# Shaping a minibinder against a helix of SUFU

An exposed helix that mixes leucines with serine, threonine and glutamine poses an awkward chemical problem. A partner has to cover the greasy side chains without leaving their polar neighbors stripped of water and short of hydrogen bonds. Such a helix, flanked by loops bearing charged residues, forms the site on our target, Suppressor of fused protein (SUFU) from Bradyrhizobium.

Target sequence: MGESFGKSFTVVEATGDDGETQVWLAVAKPSQALTLVLSAVPEGWTAEVLSVGLTPKQQRMFEELNLEPGDVHRLDKA

Starting minibinder, 83 residues: MSPEEKRAAINMLRAILKVVDKYRNGEDYLNFALDQLDRIVYKTGEKELIAAFEAGVGLKDLEDMYEHIKMIATKLLEYLKAN

Predicted structure:
């Protein structure tokens, strides 16, 4: 879980039925982040909080996107 | 409720039910889940669902509140899938 005053973020790994994985950022505490990401992926997927921080590149992306609390964003898109 | 609102509500309700037992020891998830349920239940306009939701809002025991959330989420899912 990453955190600063006024902004909390969580990195979540979503896993599908066939083992496909996606990595998401959620602007939320871990418990809320799992629910938010699960609401954004297909039915039957599972989700898990990852104990990782953002890379410097991802940190700049997070700042540039101006994500709001409750927003989710996929980190591993091509 | 529009079809789009109904789909989004179904997705949120399933996600709550999948996660709730993992975080049921804290009030942060409780308040989040209650807010989501509140938004969905009143959009249905169904008096019985609204009454069922409101019956548990005053509960003080955290465990009782989470069981209430699970019951309401289940009822809303059944309703939305059928209507």
């Amino acid at each position: 879980m990453g955190e600063s005053f006024g902004k909390s973020f969580t990195v979540v790994e979503a896993t599908g039925d066939d083992g496909e994985t996606q990595v998401w950022l959620a602007v939320a505490k871990p418990s809320q982040a799992l629910t938010l990401v699960l609401s954004a992926v297909p039915e039957g997927w599972t989700a898990e909080v990852l104990s990782v921080g953002l890379t410097p590149k991802q940190q700049r992306m997070f700042e540039e996107l101006n994500l709001e609390p409750g927003d989710v964003h996929r980190l591993d898109k091509a | 409720m529009s079809p789009e609102e109904k789909r989004a509500a179904i997705n949120m309700l399933r996600a709550i039910l999948k996660v709730v037992d993992k975080y049921r020891n804290g009030e942060d998830y409780l308040n989040f889940a209650l807010d989501q349920l509140d938004r969905i239940v009143y959009k249905t306009g169904e008096k019985e669902l609204i009454a069922a939701f409101e019956a548990g809002v005053g509960l003080k025991d955290l465990e009782d509140m989470y069981e209430h959330i699970k019951m309401i989420a289940t009822k809303l899912l059944e309703y939305l899938k059928a209507n």

Every structure and outcome here is predicted by a model, and none has been verified by measurement.

At the start, the binder's first helix lays Asn11, Met12, Ala15, Val19 and Tyr23 along the target helix, while its Arg14 and Lys18 reach target loop residues Glu43 and Trp45. The binder's second helix contributes Asp28, Tyr29 and Phe32. Each trial alters the best design so far, called the template, and is judged against it.

## 1. Valine 19 to alanine

At a quick pass, valine 19 to alanine seems to hurt predicted binding badly. Binder Val19 rests against target Leu34, and with alanine the model can no longer place the binder reliably. Removing two methyl groups probably leaves a gap in a hydrophobic contact. The template stays as it is.

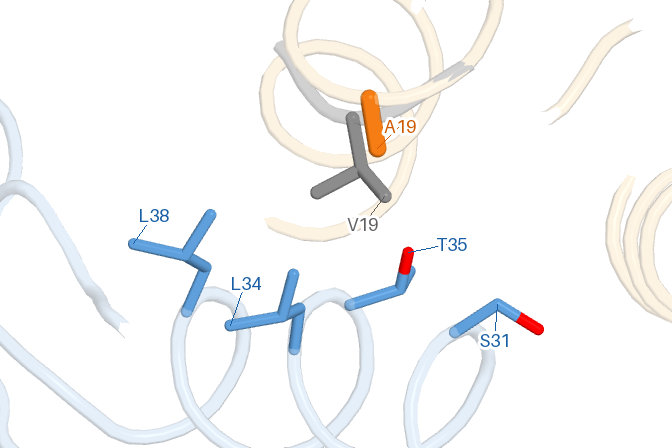
Valine 19 to alanine, with the old side chain gray, the new one orange, and target Ser31, Leu34, Thr35 and Leu38 blue. Here and below, any dashes link polar atoms that lie close in one sampled model; the discussion ignores those that don't recur across predictions.

## 2. Tyrosine 42 to arginine, isoleucine 72 to methionine

Put simply, tyrosine 42 to arginine with isoleucine 72 to methionine is predicted to leave the binder sticking about as before. These positions, in the binder's second and fourth helices, make no lasting contact with the target before or after, which fits the outcome. Neither change is kept.

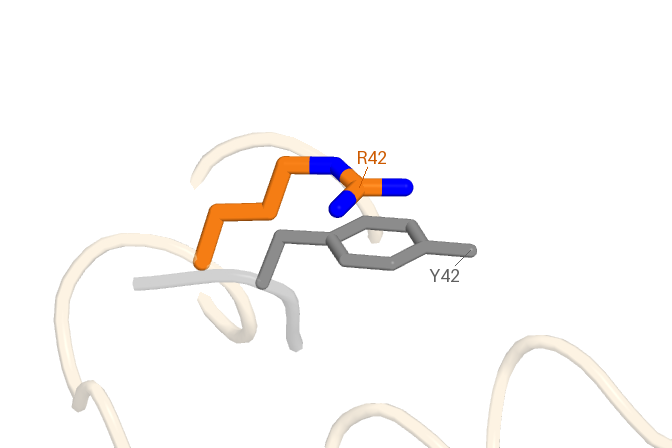
Tyrosine 42 to arginine, with no target residue near enough to draw.

## 3. Methionine 12 to asparagine

Methionine 12 to asparagine on this target: a probable improvement in computed binding. In the binder's first helix, Met12 leans on target Ser39, whereas Asn12 forms a hydrogen bond with it. An amide is a natural partner for a hydroxyl, and binder Val19 also gains contact with target Thr35, so either effect may contribute. This design becomes the template.

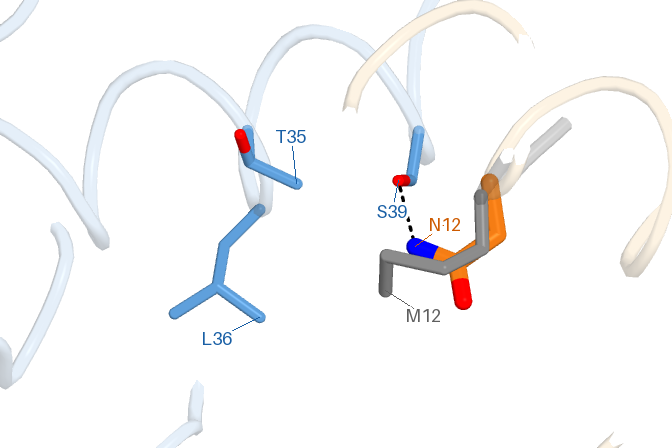
Methionine 12 to asparagine, beside target Thr35, Leu36 and Ser39.

## 4. Alanine 15 to tyrosine

I'd call alanine 15 to tyrosine a heavy loser for predicted binding. Binder Ala15 nestles against target Thr35 and Leu38. Tyrosine still touches both, but binder Lys18 loses target Leu38 and its hydrogen bond to the Trp45 backbone, and binder Val19 loses target Leu34.

Binder Arg7 and Asn11 gain hydrogen bonds to the backbone of target Val41, which suggests that the large ring shifts the whole first helix. New hydrogen bonds can therefore accompany a poorer fit. The template keeps alanine.

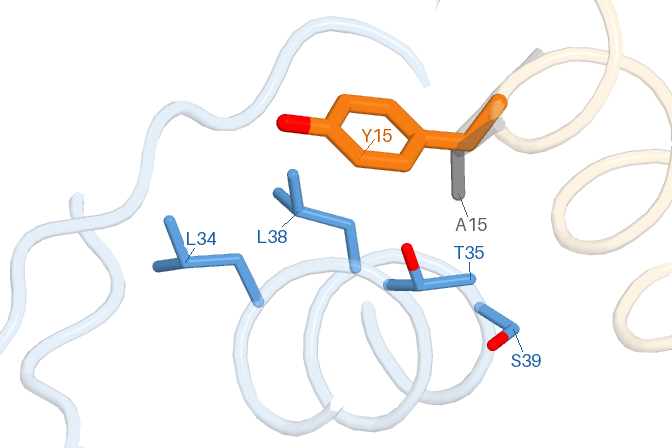
Alanine 15 to tyrosine, with target Leu34, Thr35, Leu38 and Ser39.

## 5. Asparagine 12 to methionine, threonine 44 to isoleucine

On a quick look, asparagine 12 to methionine with threonine 44 to isoleucine seems to hurt modelled binding. Binder position 12 trades its hydrogen bond to target Ser39 for simple packing, and binder Tyr29 loses contact with target Gln32. Position 44, in the binder's second helix, has no regular target partner either way. The result agrees with trial 3, although the isoleucine may share the blame. Both changes are dropped.

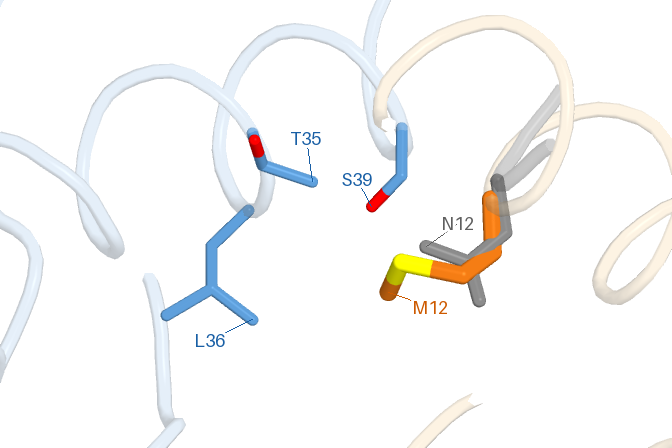
Asparagine 12 to methionine, beside target Thr35, Leu36 and Ser39.

## 6. Tyrosine 29 to histidine, phenylalanine 32 to leucine

Put simply, tyrosine 29 to histidine with phenylalanine 32 to leucine is expected to make the binder stick far less tightly. Binder Tyr29 covers target Ser31 and Gln32 and hydrogen bonds to Thr35, while binder Phe32 lies across target Gln32, Thr35 and Leu36. With smaller side chains at both, no dependable bound arrangement emerges. Lost coverage is a likely cause, but this trial cannot apportion it. The template is unchanged.

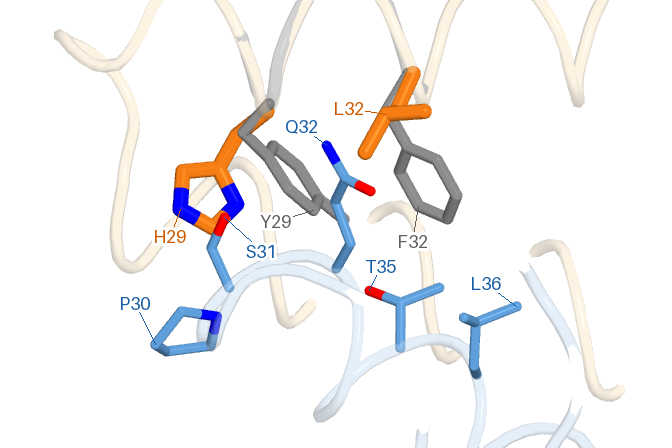
Tyrosine 29 to histidine and phenylalanine 32 to leucine, laid onto the earlier design's pose, with target Pro30, Ser31, Gln32, Thr35 and Leu36.

## 7. Asparagine 12 to tyrosine

Asparagine 12 to tyrosine on this target: probably a severe impairment, by the model's prediction. Binder Asn12 hydrogen bonds to target Ser39, but with tyrosine the binder's placement becomes uncertain. Since both asparagine and flexible methionine fit here, the rigid ring may simply be too bulky. The change is discarded.

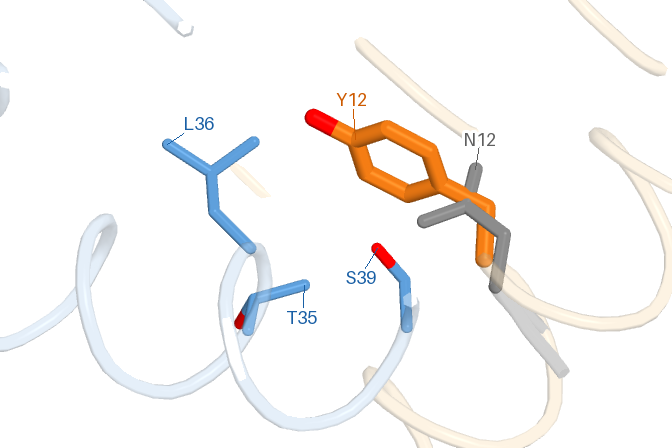
Asparagine 12 to tyrosine, beside target Thr35, Leu36 and Ser39.

## 8. Phenylalanine 32 to leucine

I'd call phenylalanine 32 to leucine a major loss for predicted binding. This isolates one change from trial 6, and it alone is enough to leave the docking unresolved. Leucine is also hydrophobic, so target Gln32, Thr35 and Leu36 appear to need the reach and flat face of the ring that covers them in the template. Binder Phe32 stays.

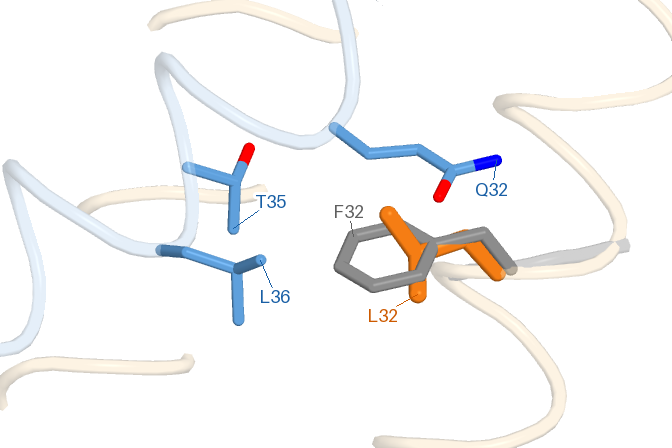
Phenylalanine 32 to leucine, laid onto the earlier design's pose, with target Gln32, Thr35 and Leu36.

## 9. Alanine 15 to threonine

At a quick pass, alanine 15 to threonine seems to hurt computed binding greatly. Where the binder's alanine fits against target Thr35 and Leu38, threonine yields no trustworthy complex. Together with trial 4, this suggests a space with room for little more than a methyl group. Threonine's branching also suits helices less well. The template keeps alanine.

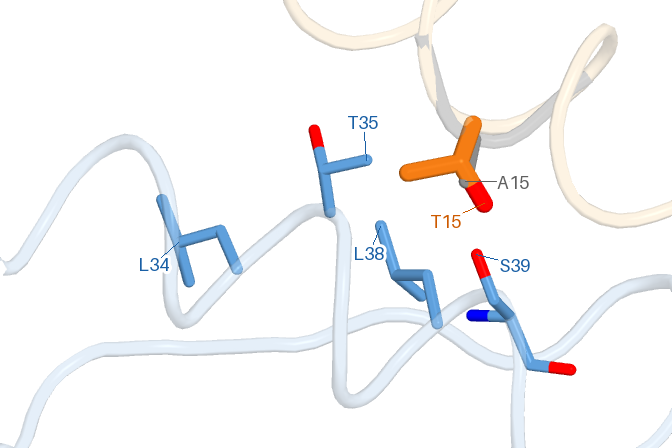
Alanine 15 to threonine, laid onto the earlier design's pose, with target Leu34, Thr35, Leu38 and Ser39.

## 10. Aspartate 28 to histidine

In plain terms, aspartate 28 to histidine is predicted to loosen the binder's hold. Binder Asp28 forms a salt bridge with target Lys29, while histidine only grazes target Lys29 and Gln32. Histidine is mostly uncharged at neutral pH, so the lost charge pair is the likely cost. The change is not kept.

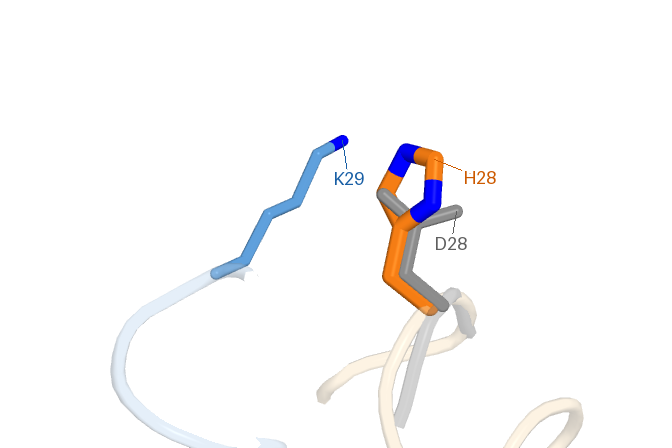
Aspartate 28 to histidine, beside target Lys29.

## 11. Glutamate 4 to tyrosine

Glutamate 4 to tyrosine on this target: a probable impairment of modelled binding. Neither residue, early in the binder's first helix, engages the target consistently. Even so, binder Val19 loses contact with target Thr35, and binder Tyr29 with target Gln32. The contacts do not explain how the effect travels so far. The template stands.

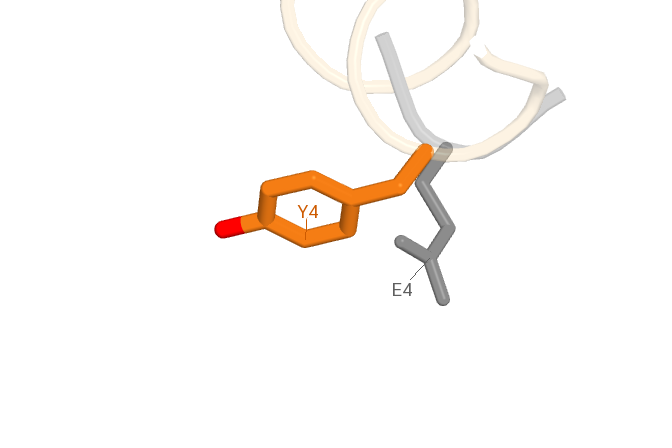
Glutamate 4 to tyrosine, with no target residue near enough to draw.

## 12. Glycine 26 to aspartate

I'd call glycine 26 to aspartate a winner for predicted binding. Gly26, in the loop joining the binder's first two helices, has no steady partner on the target. Aspartate just brushes target Ser31, while binder Val19 loses contact with target Thr35. These contacts hardly explain the gain, though replacing flexible glycine may stiffen the loop. The new template carries Asn12 and Asp26.

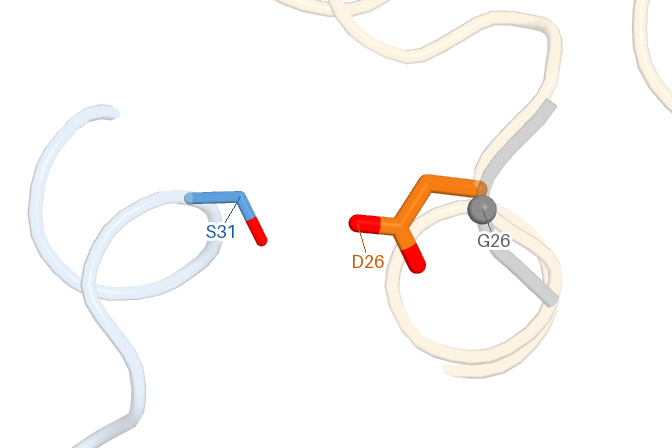
Glycine 26 to aspartate, beside target Ser31.

## 13. Lysine 18 to methionine, phenylalanine 32 to serine

On a quick look, lysine 18 to methionine with phenylalanine 32 to serine seems to damage predicted binding severely. Binder Lys18 lies against target Leu38 and hydrogen bonds to the Trp45 backbone, a bond that methionine's side chain cannot donate. Serine removes the ring covering target Gln32, Thr35 and Leu36, and the model finds no convincing placement. Given trial 8, losing the ring could be enough, so the lysine's own importance remains open. Both changes are dropped.

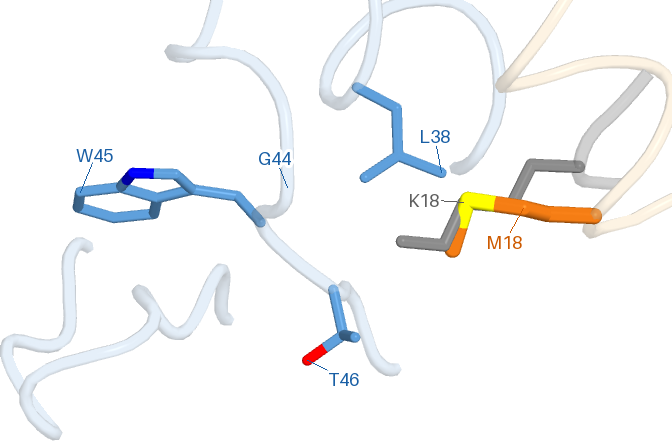
Lysine 18 to methionine, with target Leu38, Gly44, Trp45 and Thr46.

## 14. Asparagine 12 to methionine, glutamine 36 to arginine

Put simply, asparagine 12 to methionine with glutamine 36 to arginine is predicted to make the binder stick more tightly. Binder position 12 again swaps its hydrogen bond to target Ser39 for packing. In the binder's second helix, Gln36 skims target Leu36, and the longer arginine skims both Leu36 and Gly70. Binder Ala15 gains contact with target Ser39, and binder Val19 regains target Thr35.

Methionine fares less well than asparagine in trials 3 and 5, so it is tempting to credit the arginine. However, arginine is not tested alone, and the binder now also has Asp26, so the gain belongs to the pair. Both changes enter the template.

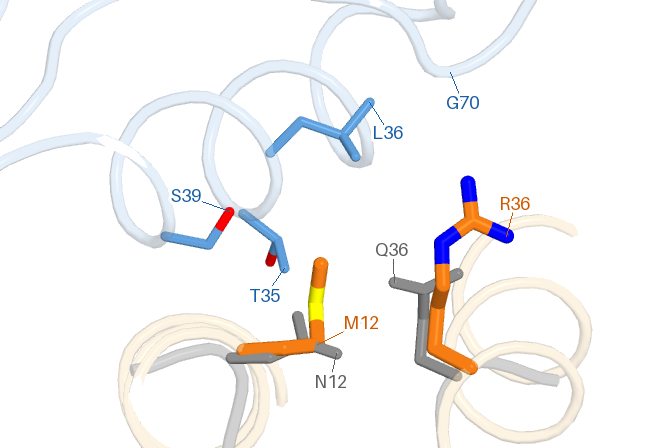
Asparagine 12 to methionine and glutamine 36 to arginine, with target Thr35, Leu36, Ser39 and Gly70.

## 15. Glutamate 67 to proline

Glutamate 67 to proline on this target: a probable wash for computed binding. Neither residue, in the binder's fourth helix, keeps contact with the target. Proline often disrupts helices, but no clear penalty appears here. The template retains glutamate.

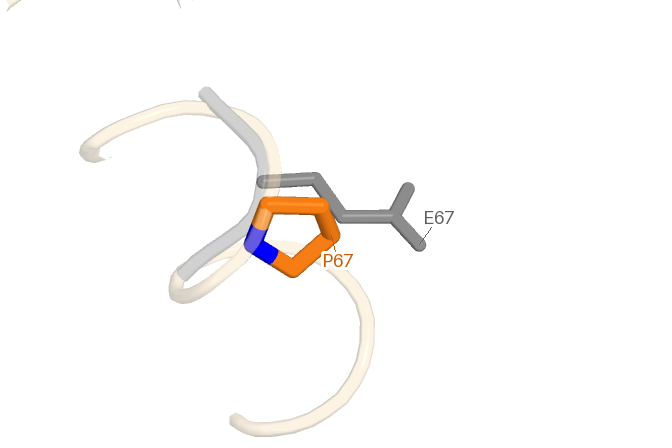
Glutamate 67 to proline, with no target residue near enough to draw.

## 16. Asparagine 11 to tyrosine, tyrosine 29 to asparagine

I'd call asparagine 11 to tyrosine with tyrosine 29 to asparagine a big loser for predicted binding. In the template, binder Asn11 sits against target Ser39, and binder Tyr29 engages target Ser31, Gln32 and Thr35. The variant cannot be positioned with confidence. Crowding at the first position, lost reach at the second, or both could be responsible. Neither change is kept.

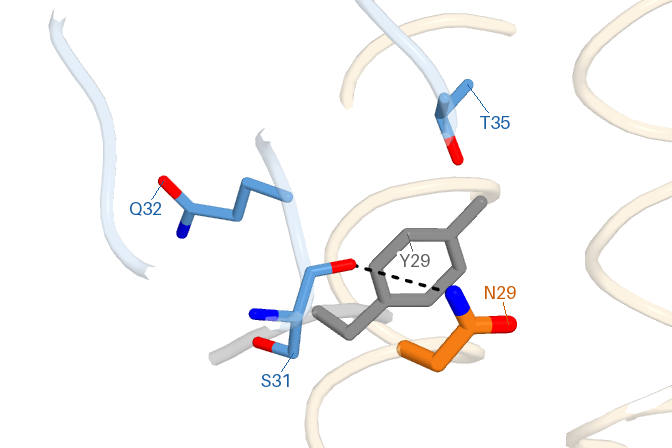
Tyrosine 29 to asparagine, with target Ser31, Gln32 and Thr35.

## The final design

The best design comes from trial 14: MSPEEKRAAINMLRAILKVVDKYRNDEDYLNFALDRLDRIVYKTGEKELIAAFEAGVGLKDLEDMYEHIKMIATKLLEYLKAN

It has a confidently modelled interface and is predicted to be far better than the start. Because binder position 12 returns to methionine, the only net changes are glycine 26 to aspartate and glutamine 36 to arginine.

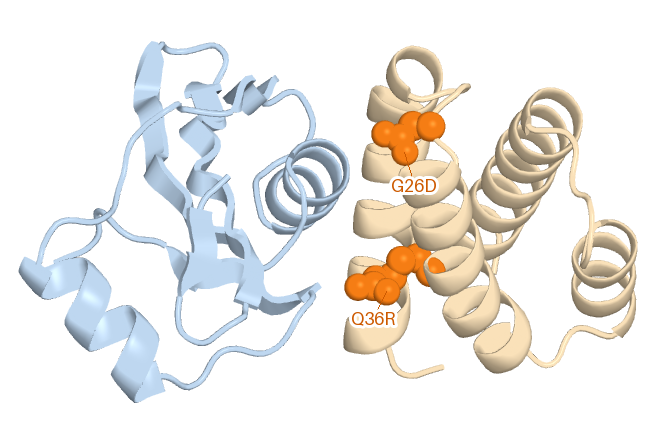
The whole final complex, with the target pale blue, the binder pale orange, and side chains that differ from the start as orange spheres.

## What this target wants

The predictions favor a close fit along the target helix. On the binder, that means tiny Ala15 against target Thr35, Leu38 and Ser39, branched hydrophobic Val19 against target Leu34 and Thr35, and aromatic Phe32 across target Gln32, Thr35 and Leu36. They also favor a negative charge at binder position 28, facing target Lys29.

The favored design keeps hydrogen bonds from binder Tyr29 to target Thr35 and from binder Lys18 to the target's Trp45 backbone, and a salt bridge from binder Arg14 to target Glu43. Binder Asn11 and Tyr23 add packing. None of these residues is tested alone. Binder position 12 accepts asparagine or methionine, depending on context. At the binder's rim, the predictions favor Asp26, and Arg36 in company with Met12.

They argue against enlarging binder Ala15, trimming Val19, removing the Phe32 ring or the Asp28 charge, and placing tyrosine at position 12 or 4. The predicted gains come from adjusting the edges of the interface while its center is left intact.